# Designing a minibinder for the bacterial ribonuclease P protein

The target is the protein component of bacterial ribonuclease P, the enzyme that trims the 5′ leader from precursor tRNA. The site spans helices, strands and loops, and is rich in arginine, lysine and histidine.

Target sequence: MRGAFSFPRGERLLRRTEFVNVNRSGKHRHMRHFIAVSGKNELGITRLGVTASRKVGNAVRRNRAKRLIREFYRLHKACFPKGVDIVVIAKKGAGYLNYHEAEKELEKIVA

The starting binder, 67 residues long: DERRAQDLIDDIYDLQSEVIEAGLDLDRFHADVMGGEPYNVIYNMSPAQLEEVIRRYRRELARRLAA

A model of the two together, with the target as the first chain:
């Protein structure tokens, strides 16, 4: 039960080369305040990388945007495709969204 | 150079959001501006190439908003 709503280190993309590889080869899905890029992995699990454009704003706004993405992942983890690496990029304006607004956009990832 | 390229990519993301906010189909807009090249190509471009992408995006968006 706790694992269903967690974001452990093994489910994270942390290295820059991993982000770059997904961006260069993955399928792009564009939303108003986010971009999701998905590439297959050989791990059988979902891994999530979270980044924010510098245009999102200061550190407070960027951290909020990232938190919204991580919260969405934690709450919808069972619906995420397995065996993929996903990079979600927050764009300008994302740091001003509430969770419901972010969820409406991010649902495209699991649809 | 790498930092400059990322700043320009961030600018392209903003323009893509502006296209969406204008009610346009971004996939079609991108294909028209970029001659059918996929979104991924920007991650292999030099700063000069990225500046040209930005110029094309801005020109086409302005043209469609004026119409």
């Amino acid at each position: 039960m706790r694992g269903a709503f967690s974001f452990p280190r093994g489910e994270r993309l942390l290295r820059r080369t991993e982000f770059v590889n997904v961006n260069r080869s993955g399928k792009h899905r564009h939303m108003r305040h986010f971009i999701a890029v998905s590439g297959k992995n050989e791990l059988g699990i979902t891994r999530l990388g979270v980044t924010a454009s510098r245009k999102v704003g200061n550190a407070v706004r960027r951290n909020r945007a990232k938190r919204l993405i991580r919260e969405f992942y934690r709450l919808h983890k069972a619906c995420f495709p397995k065996g993929v690496d996903i990079v979600v990029i927050a764009k300008k304006g994302a740091g001003y969204l509430n969770y419901h607004e972010a969820e409406k956009e991010l649902e495209k990832i699991v649809a | 150079d790498e930092r400059r390229a990322q700043d320009l990519i961030d600018d392209i993301y903003d323009l893509q959001s502006e296209v969406i906010e204008a009610g346009l189909d971004l996939d079609r807009f991108h294909a028209d501006v970029m001659g059918g090249e996929p979104y991924n190509v920007i991650y292999n471009m030099s700063p000069a190439q990225l500046e040209e992408v930005i110029r094309r995006y801005r020109r086409e968006l302005a043209r469609r908003l004026a119409a």

All structures and binding effects described here come from computation, not measurement. Each candidate is made from the best design so far, called the incumbent, and is compared with it.

## The target's strands and the basic residues around them

Can I order Y39R without worrying about losing binding?

No, predicted binding drops sharply. Y39, on binder helix 3, rests against the target's strand residues H28 and H30, and with arginine there the model finds no reliable complex. A flexible cation is probably a poor replacement for a ring on so basic a surface.

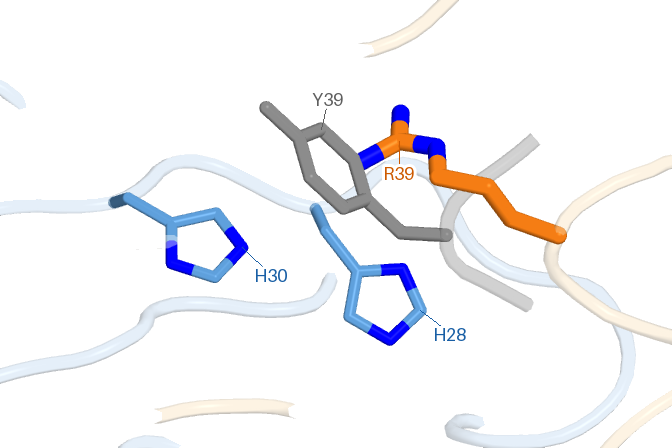
Y39R beside target H28 and H30, with the old side chain in gray, the new one in orange and target residues in blue. These views use one predicted model apiece and draw its polar contacts as dashes; the text counts only contacts that most of the models share.

How is binding affected by D7W?

Very negatively, in the prediction. D7, on binder helix 1, forms a salt bridge with target R54, whereas the tryptophan candidate cannot be placed with confidence. Lost charge and added bulk are both suspects, and this candidate alone cannot separate them.

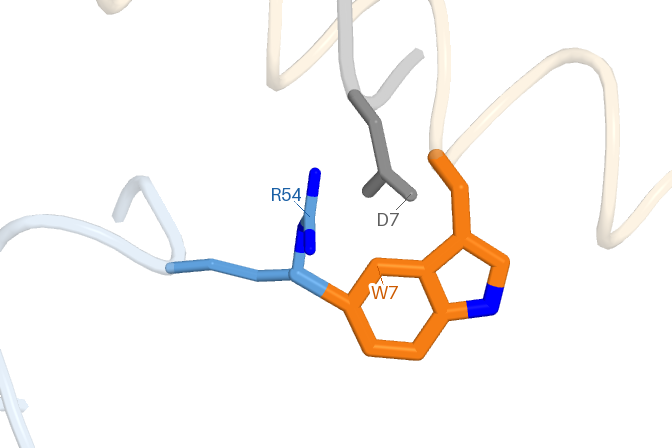
D7W beside target R54.

Is the candidate with R3E and Y39F a better binder than the incumbent?

No, it is predicted to be far poorer. In the incumbent, R3 on helix 1 only grazes target R54, while Y39 lies against target H28 and H30. The candidate has no dependable pose, and the loss cannot be divided between the charge reversal and the missing hydroxyl.

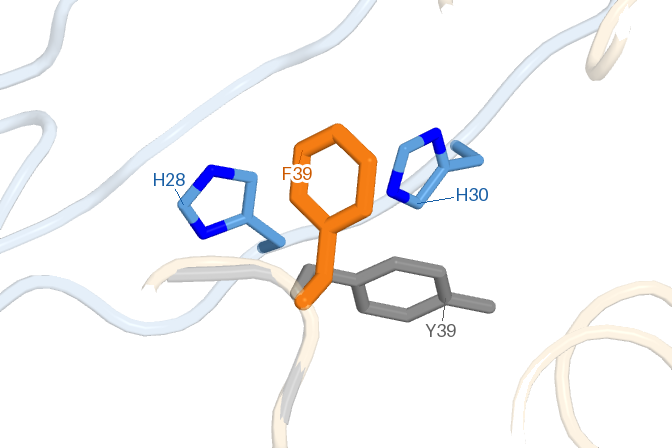
Y39F, laid onto the earlier design's pose, with target H28 and H30.

Can I make Y43Q without giving up binding?

No, binding is expected to fall steeply. Y43, on binder helix 3, nestles against target N23, R24 and H28, hydrogen bonding to H28 and, through backbone, to R24. Glutamine yields no convincing complex. It can form hydrogen bonds, but presumably cannot replace the broad face of the ring.

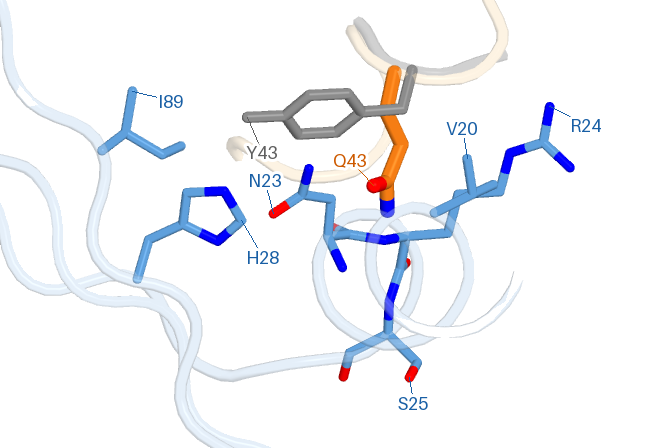
Y43Q, laid onto the earlier design's pose, with target V20, N23, R24, S25, H28 and I89.

What does Y13F do to binding?

It weakens predicted binding greatly. Y13, on binder helix 1, covers the target's strand residues I35 and I89 and its loop residue K91. Phenylalanine keeps the ring, yet the binder's placement becomes uncertain. The hydroxyl seems to matter, though the contacts do not show why.

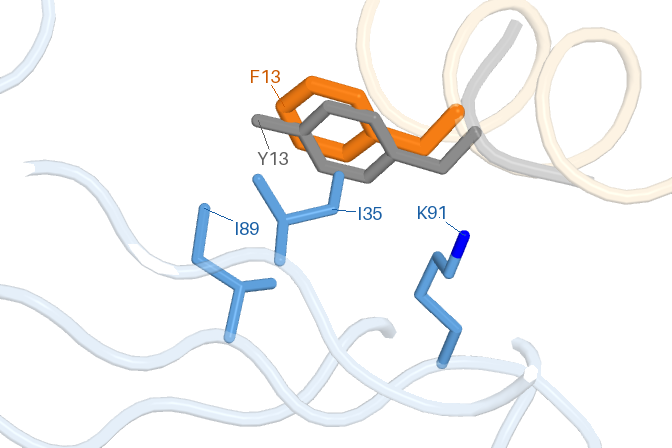
Y13F with target I35, I89 and K91.

Could you check whether the L26N version binds better than the incumbent?

It is modelled as a much poorer binder. L26, on binder helix 2, leans on target H30, and asparagine leaves no trustworthy pose. A small polar amide probably covers the histidine ring less well than leucine does. The starting design remains the incumbent.

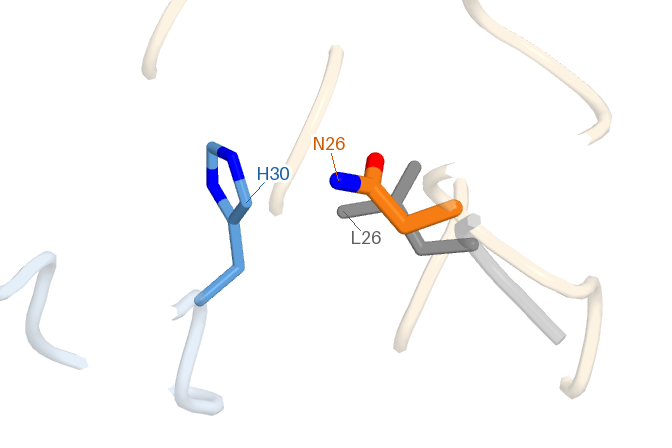
L26N beside target H30.

## Binder helix 1 and target S53 to K55

Can I order D10E together with Q16G without risking binding?

Yes, binding is predicted to improve, and this candidate becomes the incumbent. On binder helix 1, E10 touches target S53 and hydrogen bonds to the backbone of R54, just as D10 does. G16 gives up the glutamine's faint contact with target H30 and I35. Salt bridges from binder E2 to target R16 and from binder D14 to target K55 also disappear. The longer acid may reach its partners more comfortably, but the contacts do not explain the gain, and neither substitution can be credited alone.

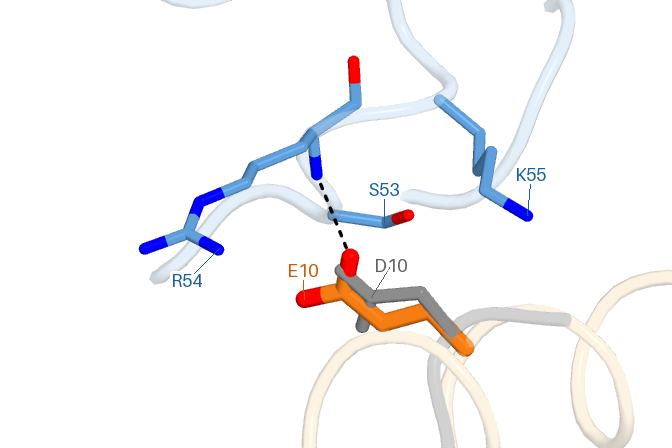
D10E with target S53, R54 and K55.

How does binding respond to D7S?

Hardly at all, as computed, so the incumbent keeps D7. Serine loses the salt bridge to target R54 and only brushes K55. That bridge appears dispensable in this design, which suggests that the trouble with D7W lies more in bulk than in lost charge.

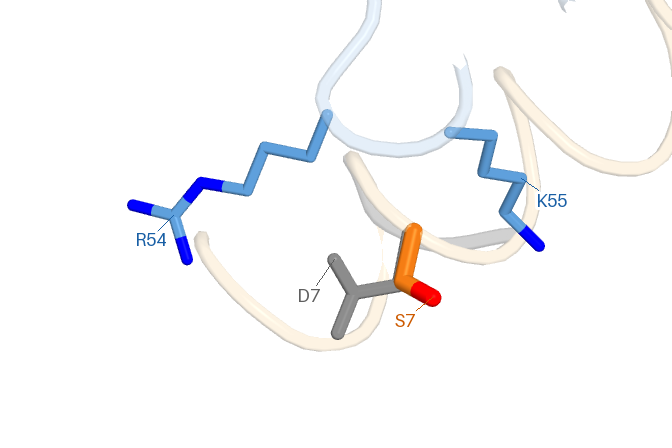
D7S with target R54 and K55.

## Binder helix 3 and target N23 to H30

Is the N40H version a better binder than the incumbent?

No, its predicted binding is far weaker. Binder N40 lies against target R24 and hydrogen bonds to the backbone of N23, R24 and G26, where a target helix runs into a loop. Histidine keeps only the interactions with R24, and the return of the bridge between binder D14 and target K55 does not compensate. The compact amide probably fits this turn in a way the larger ring cannot.

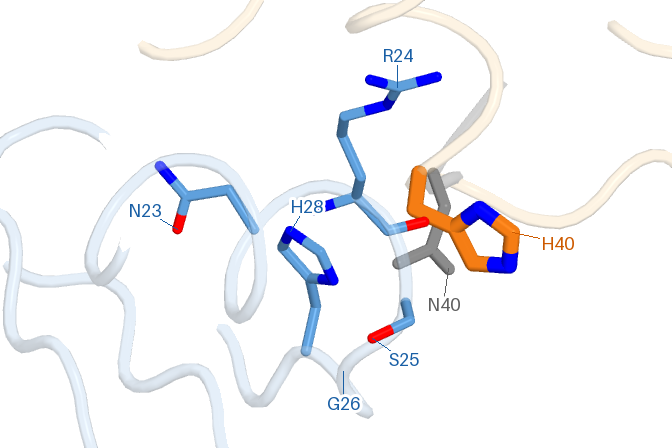
N40H with target N23, R24, S25, G26 and H28.

Is Y39F safe to order on its own?

No, modelled binding drops, though less steeply than in the earlier losses. Binder F39 still sits against target H28 and H30, so the ring appears sufficient for those contacts. The tyrosine hydroxyl seems to add something that the contacts do not reveal.

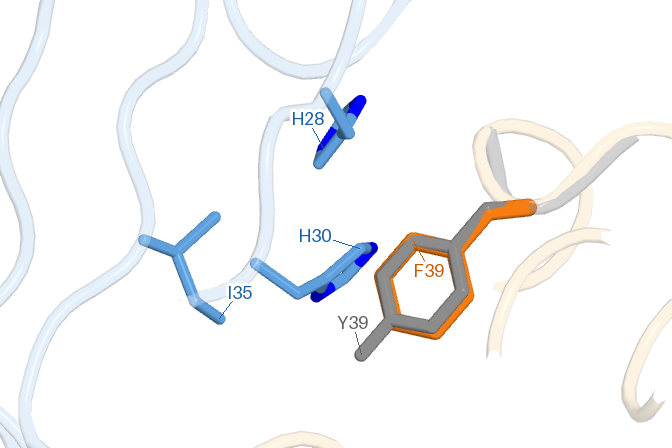
Y39F with target H28, H30 and I35.

What happens to binding with Y43T?

It is predicted to suffer badly. Binder Y43 spans target N23, R24 and H28 and hydrogen bonds to the histidine, while the threonine candidate finds no reliable placement. Threonine has a hydroxyl but little reach, and like glutamine it lacks the ring that this position seems to need.

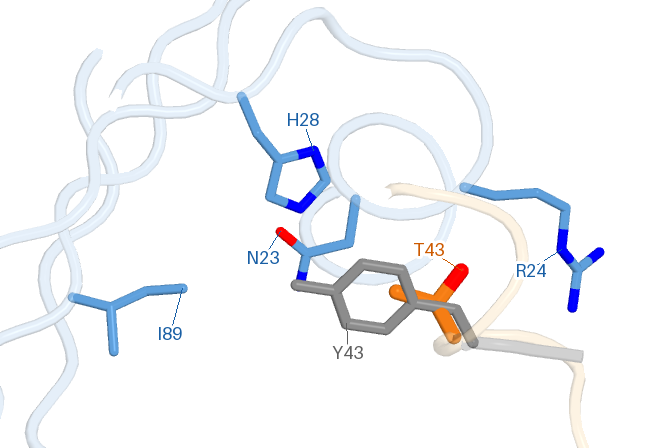
Y43T with target N23, R24, H28 and I89.

## Along binder helix 1

Does the E10Y version outdo the incumbent?

No, it is computed to bind far more poorly. Binder E10 meets target S53 and the backbone of R54, and tyrosine gives no credible complex. A carboxylate suits the backbone NH groups at the start of a helix, whereas a bulky neutral ring may crowd them.

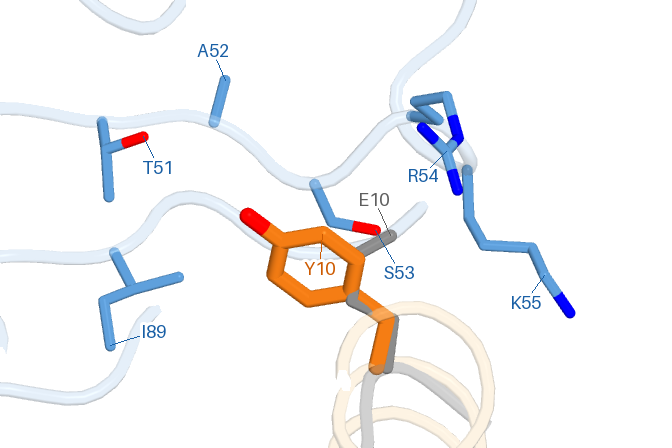
E10Y with target T51, A52, S53, R54, K55 and I89.

Can I order A5R and still keep binding?

Yes, binding is expected to improve, and R5 joins E10 and G16 in the new incumbent. Neither alanine nor arginine at this helix 1 position makes a lasting contact with the target, so the contacts leave the gain unexplained. An effect on the binder's own helix is possible.

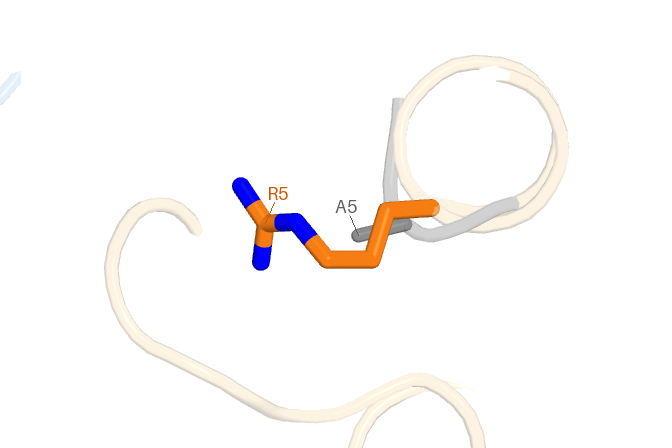
A5R, with no target residue close enough to be drawn.

How is binding affected by Y13S?

Very negatively, according to the model. Serine removes the ring that binder Y13 lays over target I35, I89 and K91, and no well-defined complex remains. Since phenylalanine also fares badly, the position appears to need both the ring and the hydroxyl at its tip.

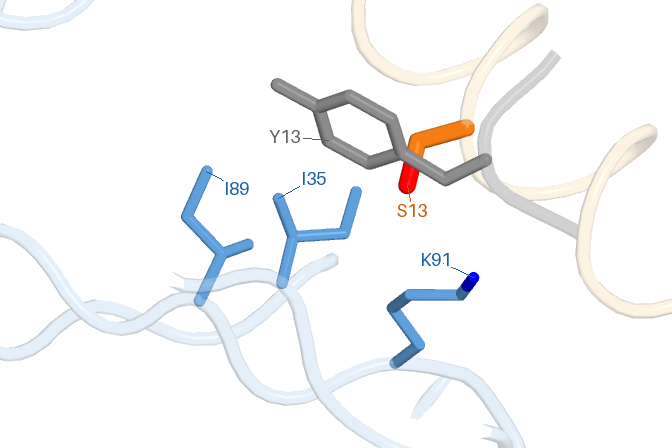
Y13S with target I35, I89 and K91.

## Around target R24, H28 and K55

With R5 in place, is the N40H version the better binder?

No, it is again predicted to be far poorer. Binder H40 stays against target R24 and bonds to its backbone, but loses the asparagine's bonds to N23 and G26. Binder R5 also comes near the like-charged target R24. The lost hydrogen bonds are common to both N40H candidates, making them the likelier cause.

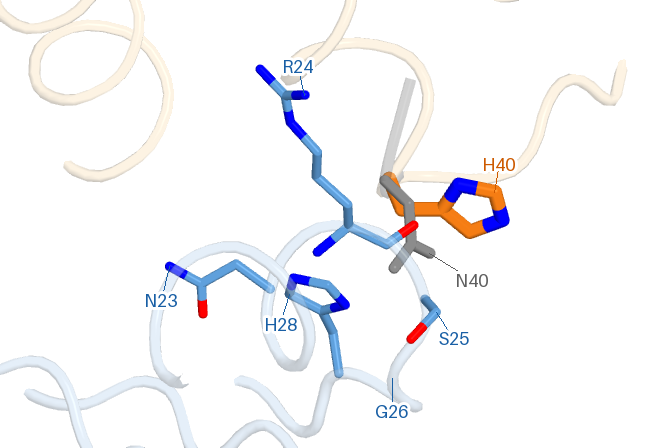
N40H beside target N23, R24, S25, G26 and H28.

Can I combine D11E and Y39H without losing binding?

No, computed binding falls a long way. Binder D11, on helix 1, pairs with target K55, and Y39 contacts target H28 and H30, but the candidate cannot be positioned reliably. One substitution keeps the charge and the other keeps an aromatic ring, yet either or both could be responsible.

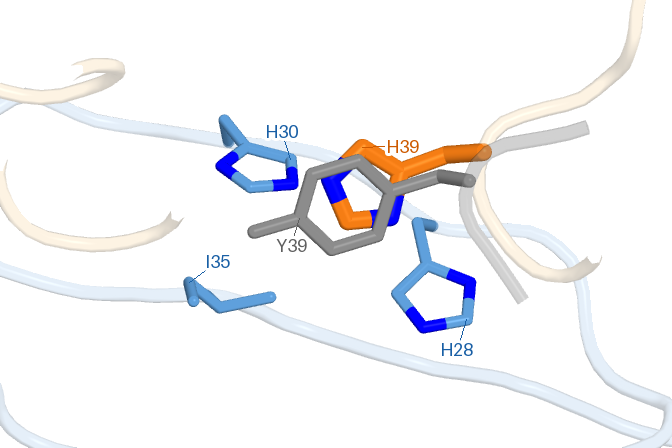
Y39H with target H28, H30 and I35.

What is the effect of D11I on binding?

It is strongly negative in the prediction. Binder D11 forms a salt bridge with target K55, which isoleucine only skims, and binder E10 loses its contact with that lysine too. Elsewhere, target R24 gains a backbone hydrogen bond with binder Y43 but also a like-charged neighbour in binder R5. The aspartate probably helps hold this part of helix 1 against the target.

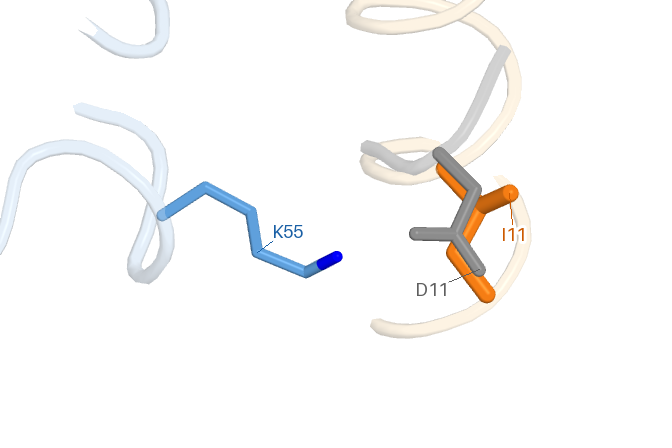
D11I beside target K55.

Could you tell me whether the N44D version binds better than the incumbent?

Yes, it is predicted to be the better binder, and it becomes the incumbent. N44, on binder helix 3, hydrogen bonds to target R24 in the starting design but by now scarcely reaches it. Aspartate settles against R24 and forms a salt bridge. The gain plausibly comes from adding a complementary charge with almost no change in size.

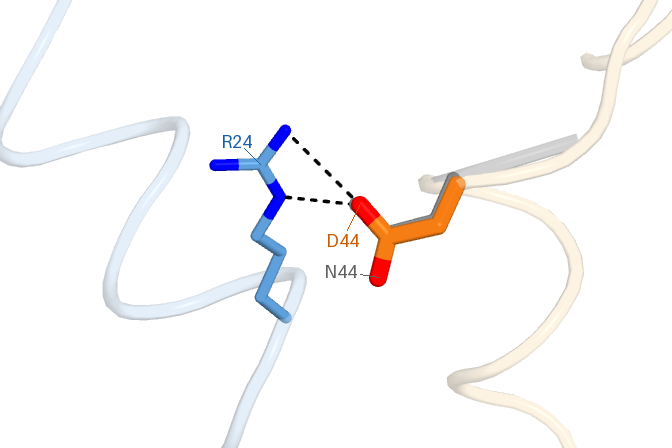
N44D beside target R24.

Can I order E10K without worrying about binding?

No, binding is expected to drop sharply, so E10 stays. In the incumbent, E10 touches target S53 and K55 and hydrogen bonds to S53 and the backbone of R54. Lysine gives no dependable complex, probably because it cannot accept hydrogen bonds and puts a positive charge beside two basic residues.

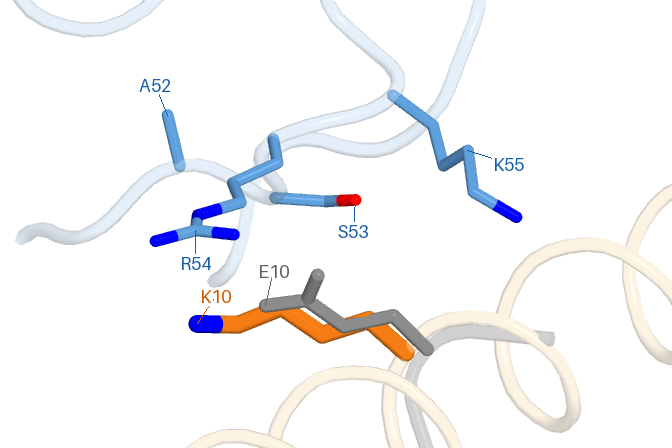
E10K with target A52, S53, R54 and K55.

## The interface as a whole

The best design carries A5R, D10E, Q16G and N44D. It is predicted to bind far better than the starting design, and its interface is modelled with confidence.

Its sequence: DERRRQDLIEDIYDLGSEVIEAGLDLDRFHADVMGGEPYNVIYDMSPAQLEEVIRRYRRELARRLAA

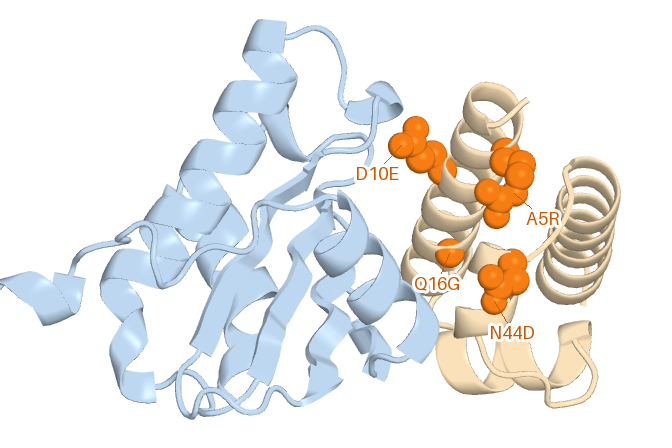
The whole final complex, with the target in pale blue, the binder in pale orange and the side chains that differ from the start as orange spheres.

The predictions favor a binder that offers this basic target well-placed acids: E10 at target S53 and the R54 backbone, D11 at target K55, and D44 at target R24. Placement seems to count for more than net charge, since binder D7 can become serine with little effect and R5 helps without a steady contact. Binder E10 and G16 are supported over their starting residues only as a pair.

They also favor tyrosine at binder positions 13, 39 and 43, against the target's exposed isoleucines and histidines, along with leucine at 26 against target H30 and asparagine at 40 for hydrogen bonds to the target's backbone. Binder S17, I20 and E21 contact the target's H30 to R32 stretch, but no candidate tests them.

The changes to avoid, by these predictions, are replacing the interface tyrosines, even with phenylalanine at 13 or 39, and introducing a large ring at 7 or 10, a positive charge at 10, a hydrophobic side chain at 11, a small polar one at 26 or histidine at 40.